# Fitting an antibody to a strand edge and a charged helix

An exposed β-strand edge offers backbone hydrogen bonds, but a partner can only reach them by accommodating the side chains around it. On the ribosome-associated sigma 54 modulation protein from Rhodospirillaceae, the strand and its neighbouring helix presented a mixture of acidic, basic and nonpolar groups, all of which an antibody Fv had to meet at once. Every structure and binding effect described here was computed, not measured.

Target: MQNPLQITFHGIDHSEAVENRVREKVAKLEQFFDRITSCRVAIESDHKNSSNLHHKGNSYLVRIDLNVPGSELVVKRESDEHEDVYAALKGAFQAMERQLKEYVARSRGDVKSRANAS

Starting Fv: VH: QVQLVESGGGVVRPGRSLRLSCAASGFTFSDYDMNWVRQAPGKGLEWVAYIKKDGSEKYYRDSVKGRFTISRDDSKNTLYLQMNSLRTEDTAVYYCARFPINRSEDVLTILGSSVWGLGTTVTVSS VL: DIVMTQSPLSLSVTPGEPASISCRSSQSLVDRFGITFVDWYLQKPGHSPQLLIYLGSKRASGVPDRFSGSGSGTEYTLKISRVEAEDVGVYYCMQDREFPYTFGQGTKLEIK

Structure prediction before any mutation:
């Protein structure tokens, strides 16, 4: 990957364990497709706990931006209530893996030379 | 070369029907969401209809709901707009267009480009 | 429906000078994941529209870097740092955050 993986945390403390899990997930994507040019992962805790009357827990918003030749793939996923951050990451990366596989199939089945015509 | 070519426009009286076609080439048509956009003479752009790449979702502007039907035939790389009960306010140049994003359940595919046809003219007059 | 309101509707610019076009939406065009659903198009005289900017600020392929988009919430701006003769036409902002997709009224740019 030409650019380093960028991981950001919003409304949640930085965690080396979470960061390492993201690196593992990205490494699996890179094993599948070796021309990923950059990846950004943003993890946000949804601040729904304003009072006991309104909310029962936290959810996580996970955004993955994956740059590949000729395209950018973006996963945006809100976790279910009470999912921990690791479950939220798993769901987001499963969606990204699905989209990356579709992209690769399109690139191999398509006229690759036309990607720059538009 | 990526291209969209519309056809099927013409002059018709109010209450009649027309079917517009849009032939796609130079890209895998079945991988992309598609749209119709129109432009009345001397006026701005107006979005008309959308169809998802798998055909499972269709959306329309309110003024054409129930009268217009967007459809696609991926085996022919062709987008369609069936326009029934035409009104004078439907008079416009009609473009088919591929927008810079595709939508899915939890993913946004960013294409970074758009493709538009040259348009086909529909005139509805009595 | 999200209303997109452009200002100004007409603009006359001396070549080499900057231009700025604003677009206001009736609702936020930034979703809860921070994605901005605003595109800018140029329609040159006699041509179909061409994409300049997508996702609020990203330049489409082949678009010169004198074009830039910015904004957040309900306020968006297209800037041209140095207007050239080929920039003549009508500029549209468009939102694709929710259906129905909607365009601004258009801003006609002329060279003087």
């Amino acid at each position: 990957m030409q650019n380093p993986l960028q991981i950001t945390f919003h409304g949640i403390d930085h965690s080396e364990a979470v960061e390492n899990r993201v690196r593992e997930k990205v490494a699996k994507l890179e094993q599948f497709f070796d021309r990923i040019t950059s990846c950004r992962v943003a993890i946000e805790s949804d601040h729904k706990n304003s009072s006991n009357l309104h909310h029962k827990g936290n959810s996580y918003l996970v955004r993955i931006d994956l740059n590949v030749p000729g395209s950018e793939l973006v996963v945006k996923r809100e976790s279910d209530e009470h999912e921990d951050v690791y479950a939220a990451l798993k769901g987001a990366f499963q969606a990204m893996e699905r989209q990356l596989k579709e992209y690769v199939a399109r690139s191999r089945g398509d006229v690759k030379s036309r990607a720059n015509a538009s | 070369q990526v291209q969209l070519v519309e056809s099927g426009g013409g002059v018709v009286r109010p209450g009649r029907s027309l079917r517009l076609s849009c032939a796609a080439s130079g890209f895998t048509f079945s991988d992309y969401d598609m749209n119709w956009v129109r432009q009345a003479p001397g006026k701005g752009l107006e979005w008309v209809a959308y169809i998802k790449k798998d055909g499972s979702e269709k959306y329309y502007r309110d003024s054409v709901k129930g009268r217009f039907t967007i459809s696609r035939d991926d085996s022919k790389n062709t987008l369609y707009l069936q326009m029934n009960s035409l009104r004078t306010e439907d008079t416009a140049v009609y473009y088919c267009a591929r927008f810079p994003i595709n939508r899915s359940e939890d993913v946004l595919t960013i294409l970074g480009s758009s493709v538009w046809g040259l348009g086909t003219t529909v005139t509805v007059s009595s | 429906d999200i209303v997109m309101t452009q200002s100004p509707l007409s603009l006359s610019v001396t070549p080499g000078e900057p231009a700025s076009i604003s677009c206001r939406s009736s609702q936020s065009l930034v979703d809860r994941f921070g994605i901005t659903f605003v595109d800018w198009y140029l329609q040159k005289p006699g041509h179909s529209p061409q994409l300049l900017i997508y996702l609020g600020s990203k330049r489409a392929s082949g678009v010169p870097d004198r074009f830039s988009g910015s904004g957040s919430g309900t306020e968006y701006t297209l800037k041209i740092s140095r207007v050239e003769a080929e920039d003549v036409g009508v500029y549209y902002c468009m939102q694709d955050r929710e259906f129905p997709y909607t365009f601004g009224q258009g801003t006609k740019l002329e060279i003087k």

Numbering runs sequentially along each chain, without an antibody numbering scheme. Binder residues are marked VH or VL, and unmarked residues belong to the target. Each mutant was built on and compared with the reference, the best design up to that point.

## The strand edge and its flanks

In the starting model, CDR-H3 lay along the target strand, with VH D106, VH L108 and VH I110 making backbone hydrogen bonds to K76, V74 and E72, respectively. CDR-L1 covered the sheet around L61 and R63, while CDR-H1 met the helix at R106 and D110.

Introducing VH D106L, VH I110W and VL F33Y into the binder sharply lowered its predicted affinity. The VH substitutions altered both ends of the paired segment, and VL F33 had rested against L61, K76, R77 and E78. The mutant could not be placed reliably on the target. Added bulk may have disturbed the fit, but no single substitution could be blamed.

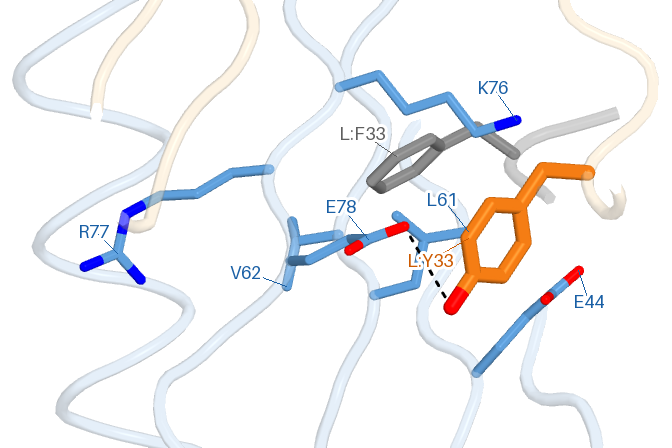
VL F33Y near target L61, K76, R77 and E78, with the old side chain gray, the new one orange and target residues blue. In every panel, a dashed line is a polar contact in that particular model; the text goes by what most predictions agree on, which may be fewer bonds.

The binder with VH F27Y, VH T109W and VL I35W was predicted to underperform the reference by a wide margin. VH F27 had only grazed R114, VH T109 had sat loosely between strand and helix near L73 and Q99, and VL I35 had leaned on R63 and K76. No dependable complex emerged. Each replacement was larger, and light contact does not necessarily mean spare room.

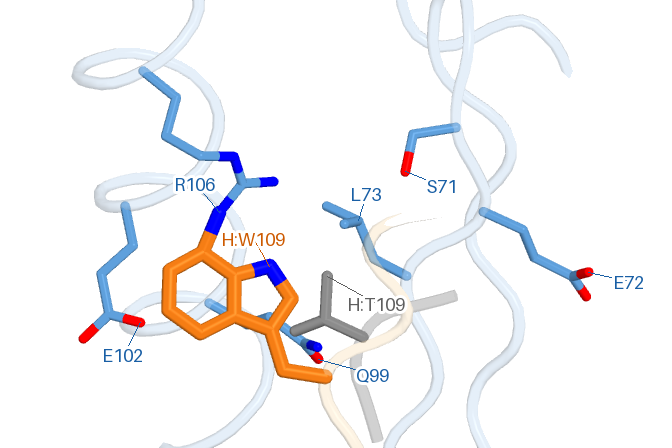
VH T109W beside target L73, Q99, E102 and R106.

For the mutant combining VH T109A, VL R32T and VL K58I, computed affinity fell steeply. VL R32 had formed salt bridges with D46 and E78, as VL K58 in CDR-L2 had with E72. Removing these positive charges was a plausible cause, although the binding geometry was uncertain and the alanine's effect could not be separated out.

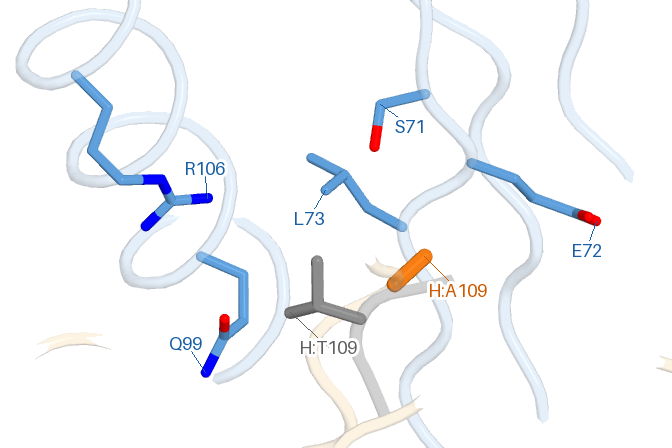
VH T109A with target S71, E72, L73, Q99 and R106.

## CDR-H3 along the strand and the adjoining loop

The VH G112P mutant was a keeper, predicted to bind the target better. Glycine had made no steady contact, whereas proline settled against G70 in the loop preceding the strand, and VH T109 gained packing with L73. Proline restricts the backbone, so it may have helped shape CDR-H3 as well as adding contact surface. This mutant became the reference.

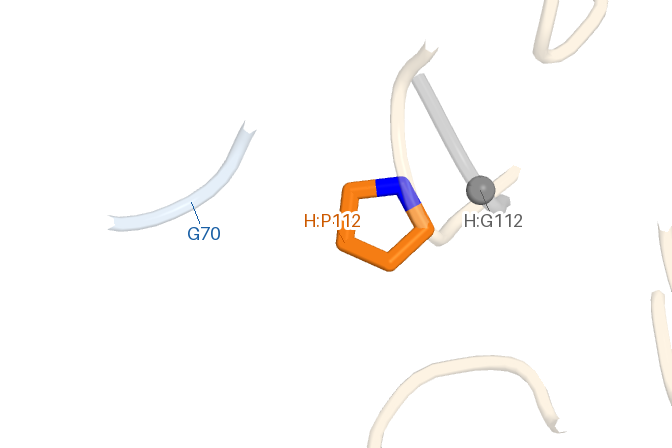
VH G112P next to target G70.

Introducing VH L108H lowered the binder's modelled affinity. Histidine preserved leucine's backbone bond to V74 and its packing against K76, and added a hydrogen bond to K76. Elsewhere, VH D31 gained a salt bridge with R106, while the VH I110 backbone lost its bond to S71. The new polar contacts may not have repaid that loss and the cost of taking histidine out of water.

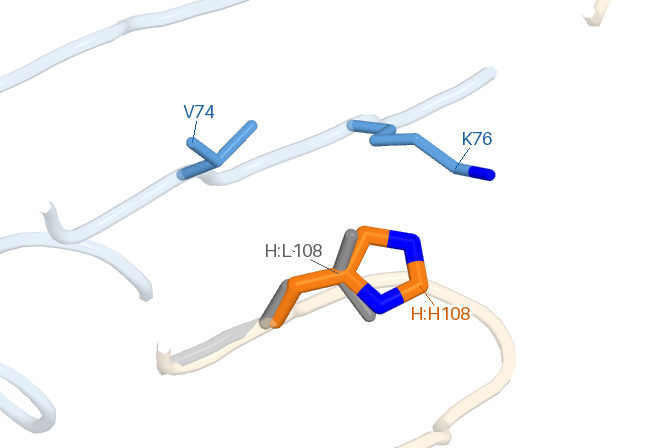
VH L108H beside target V74 and K76.

The binder with VH D106G, VH V107I and VL L55I was expected to fall far short of the reference. VH D106 had paired with K76 and lain against R77, VH V107 had contacted V75 and Q99, and VL L55 had merely brushed E72. The new complex was too uncertain to interpret. Glycine can still make backbone bonds, but its flexibility may have loosened the paired segment, a possibility this combination did not isolate.

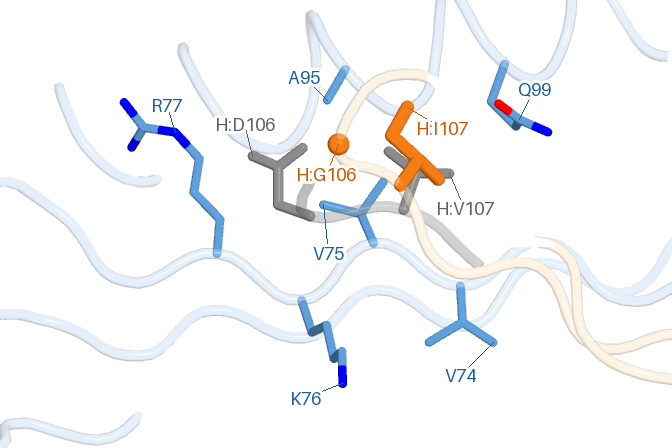
VH V107I and VH D106G, overlaid on the reference pose, near target V75, K76, R77 and Q99.

For the VH L108G mutant, predicted affinity dropped far below that of the reference. Leucine had bonded to the V74 backbone while laying its side chain against K76, and without it no trustworthy binding mode was found. This single change suggested that backbone pairing depended on a side chain that supplied packing and favored an extended conformation.

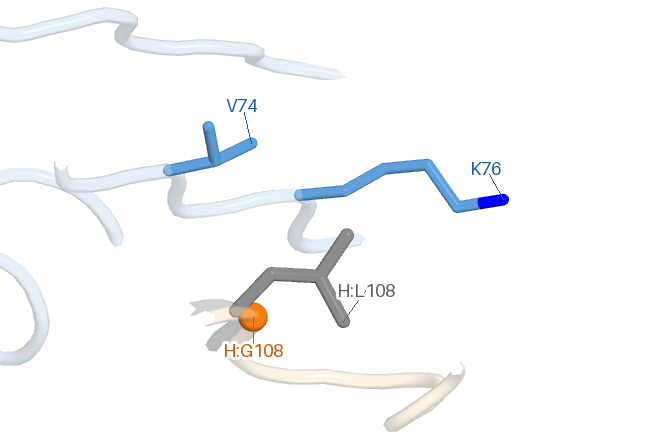
VH L108G with target V74 and K76.

The mutant carrying VH D31G, VH P112D and VL V38F brought no clear gain or loss in predicted binding. Glycine gave up most of VH D31's contact with R106. VH D112 still lay against G70 and added a backbone bond to it, while neither residue at VL 38 steadily touched the target. VH T28 gained a bond to the R106 backbone, and VH I110 lost its bond to S71. These effects may have cancelled, and the reference was retained.

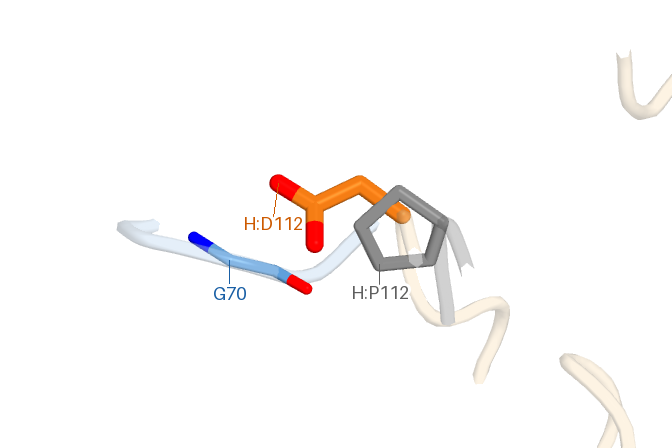
VH P112D next to target G70.

## The sheet face and the neighbouring helix

Introducing VH V107I, VH L111N and VL I35A greatly reduced computed affinity. VH V107 had sat against V75 and Q99, VH L111 had skimmed G70 and S71, and VL I35 had rested on R63. The mutant's position on the target remained unresolved. Crowding at VH 107 or lost packing at VL 35 could have contributed, but neither substitution was tested alone.

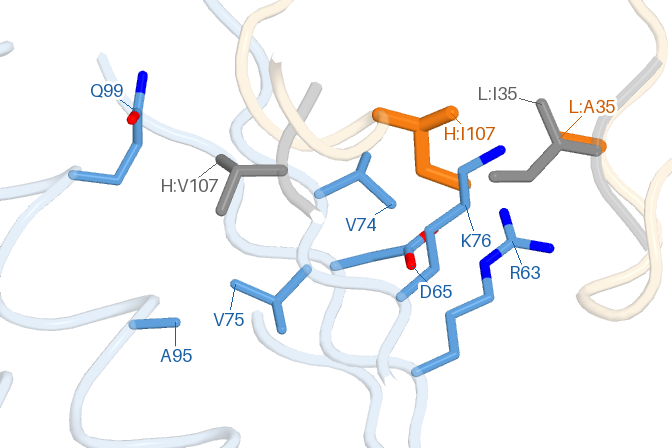
VH V107I and VL I35A, overlaid on the reference pose, near target R63, V75, K76 and Q99.

The binder with VL R32Y badly underperformed the reference in predicted binding. Tyrosine kept the contact with L61, but replaced arginine's salt bridges to D46 and E78 with a hydrogen bond to D46. Packing was also lost between VL F33 and R63, and between VH Y32 and R106. This acidic patch appeared to need a positive charge, for which a neutral hydroxyl was a poor substitute.

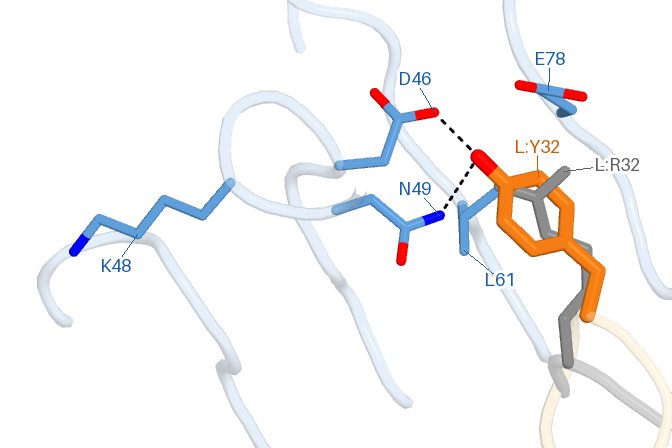
VL R32Y among target D46, L61 and E78.

For the VH V107T mutant, modelled affinity rose sharply. Threonine has nearly the shape of valine, with a hydroxyl in place of one methyl group. It stayed against Q99 but no longer packed with V75. The VH L108 backbone gained a hydrogen bond to Q99, while VH I110 lost its packing with V74. A small polar side chain probably suited the glutamine's surroundings better, while retaining the β-branching that favors strands. This mutant, which also carried VH P112, became the reference.

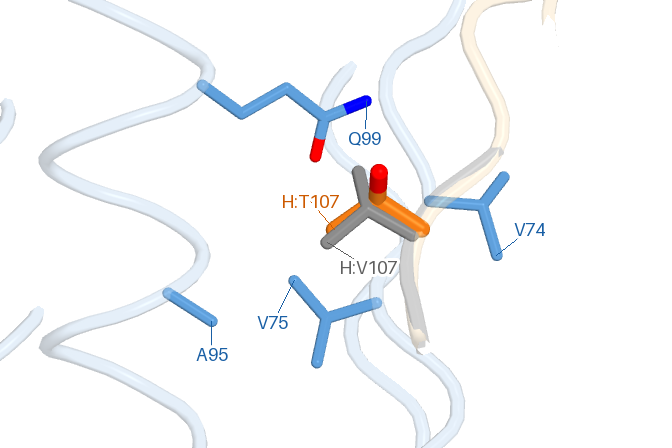
VH V107T near target V74, V75, A95 and Q99.

The VL I35W mutant was one to drop, with far weaker binding predicted. Isoleucine had fitted against R63, whereas tryptophan left the Fv without a convincing placement, perhaps because its rings were too large for the space. Previously seen only in combination, this substitution was now unfavorable by itself.

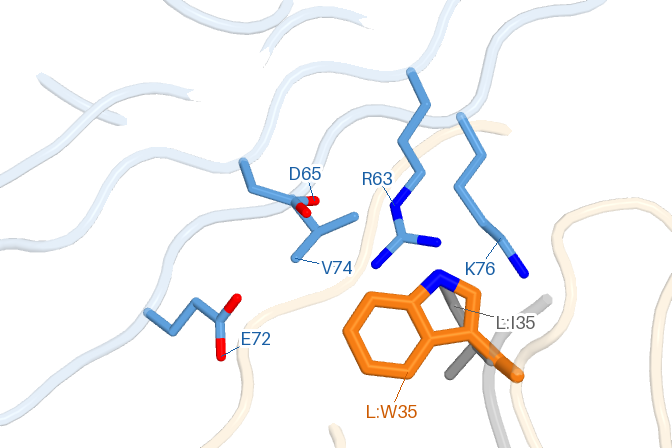
VL I35W beside target R63, D65, V74 and K76.

## The charged helix and the loop before the strand

Introducing VH Y32F, VH K53F and VH L108F markedly lowered expected affinity. VH Y32 had lain against R106 and hydrogen-bonded to D110, VH K53 had formed a salt bridge with E102, and VH L108 had engaged V74, K76 and Q99. Phenylalanine offers neither tyrosine's hydroxyl nor lysine's charge. Those losses may have mattered, but there was no reliable structure and the effects could not be separated.

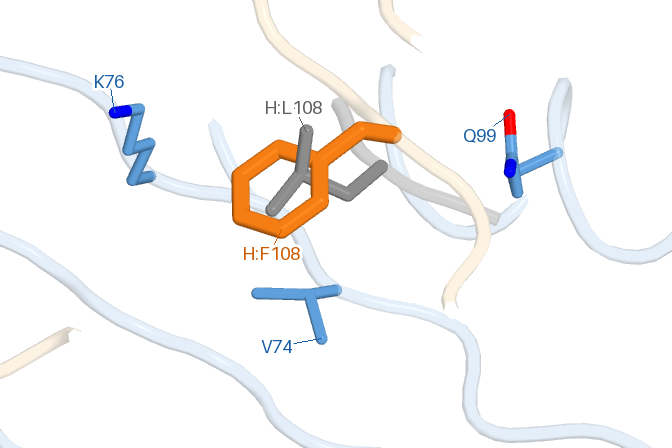
VH L108F with target V74, K76 and Q99.

The binder with VH P112Y was predicted to trail far behind the reference. Proline by then touched G70 only lightly, while tyrosine spread over G70, S71 and E72 and hydrogen-bonded to the backbone of S71 and E72. These richer contacts did not explain the result, a reminder that a busier interface need not be a better one.

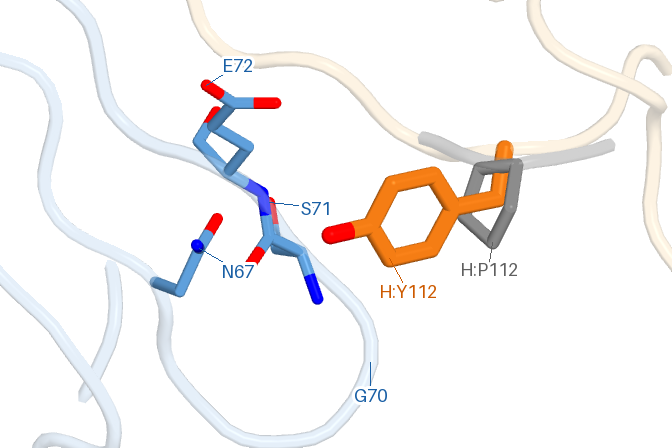
VH P112Y near target N67, G70, S71 and E72.

For the mutant combining VH D31G, VH L111D and VH P112D, predicted affinity rose above that of the reference. Where leucine had hardly engaged the target, VH D111 formed a hydrogen bond with S71 and a salt bridge with R106. VH D112 paired with the G70 backbone. VH G31 largely released R106, while VH T28 gained contacts with the R106 backbone and G109, and VH V2 met R114. VH K53 no longer sat close to the like-charged R106, although VH I110 lost its S71 bond and E72 packing.

All three substitutions were carried forward. Because VH D31G and VH P112D had appeared in an earlier mutant that matched its reference, VH L111D was a plausible source of the gain. However, that mutant also differed at VH 107 and VL 38, so the credit remained shared.

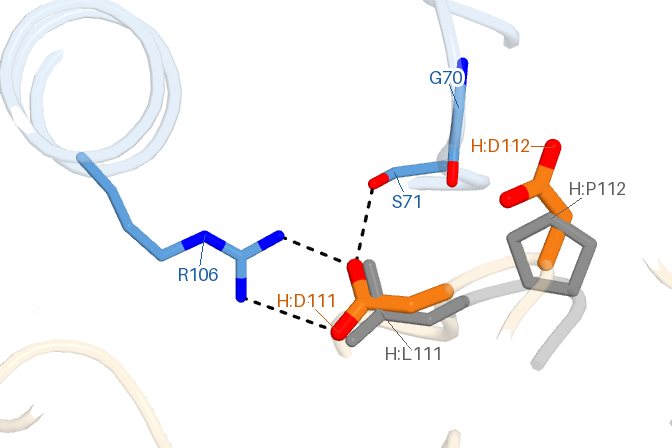
VH L111D and VH P112D with target G70, S71 and R106.

## The whole interface

This last mutant was the best design overall, with a confidently modelled interface and far better predicted binding than the start. Its net substitutions were VH D31G, VH V107T, VH L111D and VH G112D, and VL was unchanged.

Final Fv: VH: QVQLVESGGGVVRPGRSLRLSCAASGFTFSGYDMNWVRQAPGKGLEWVAYIKKDGSEKYYRDSVKGRFTISRDDSKNTLYLQMNSLRTEDTAVYYCARFPINRSEDTLTIDDSSVWGLGTTVTVSS VL: DIVMTQSPLSLSVTPGEPASISCRSSQSLVDRFGITFVDWYLQKPGHSPQLLIYLGSKRASGVPDRFSGSGSGTEYTLKISRVEAEDVGVYYCMQDREFPYTFGQGTKLEIK

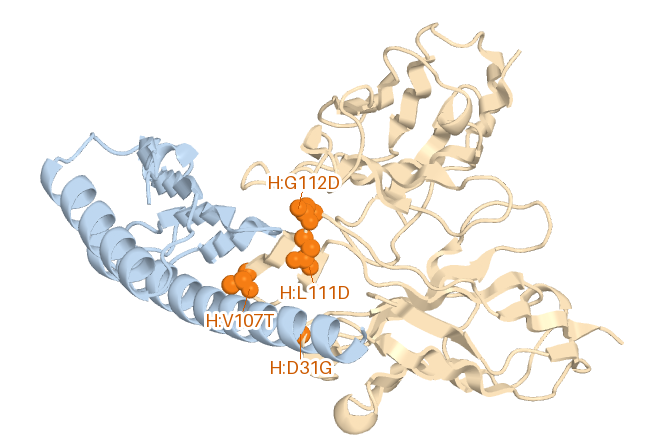
The final complex, with the target pale blue, the binder pale orange and side chains that differ from the start as orange spheres.

The predictions favored a CDR-H3 that paired with the target strand through the backbones of VH D106, VH L108 and VH I110. Within that segment, they preferred a small polar threonine at VH 107 beside Q99 and an aliphatic leucine at VH 108 against K76. Beyond it, aspartate at VH 111 complemented R106 in the best combination, and proline or aspartate was accommodated at VH 112.

Around this core, the favored designs matched charges: VL R32 with E78, VL K58 with E72, VL D31 with K76 and VH K53 with E102. They also kept VL F33 and the compact VL I35 on the sheet, and the hydroxyl-bearing VH T28 and VH Y32 near D110. The predictions argued against glycine or histidine at VH 108, large aromatic residues at VL 35 or VH 112, and trading the positive charge at VL 32 for a neutral hydrogen bond.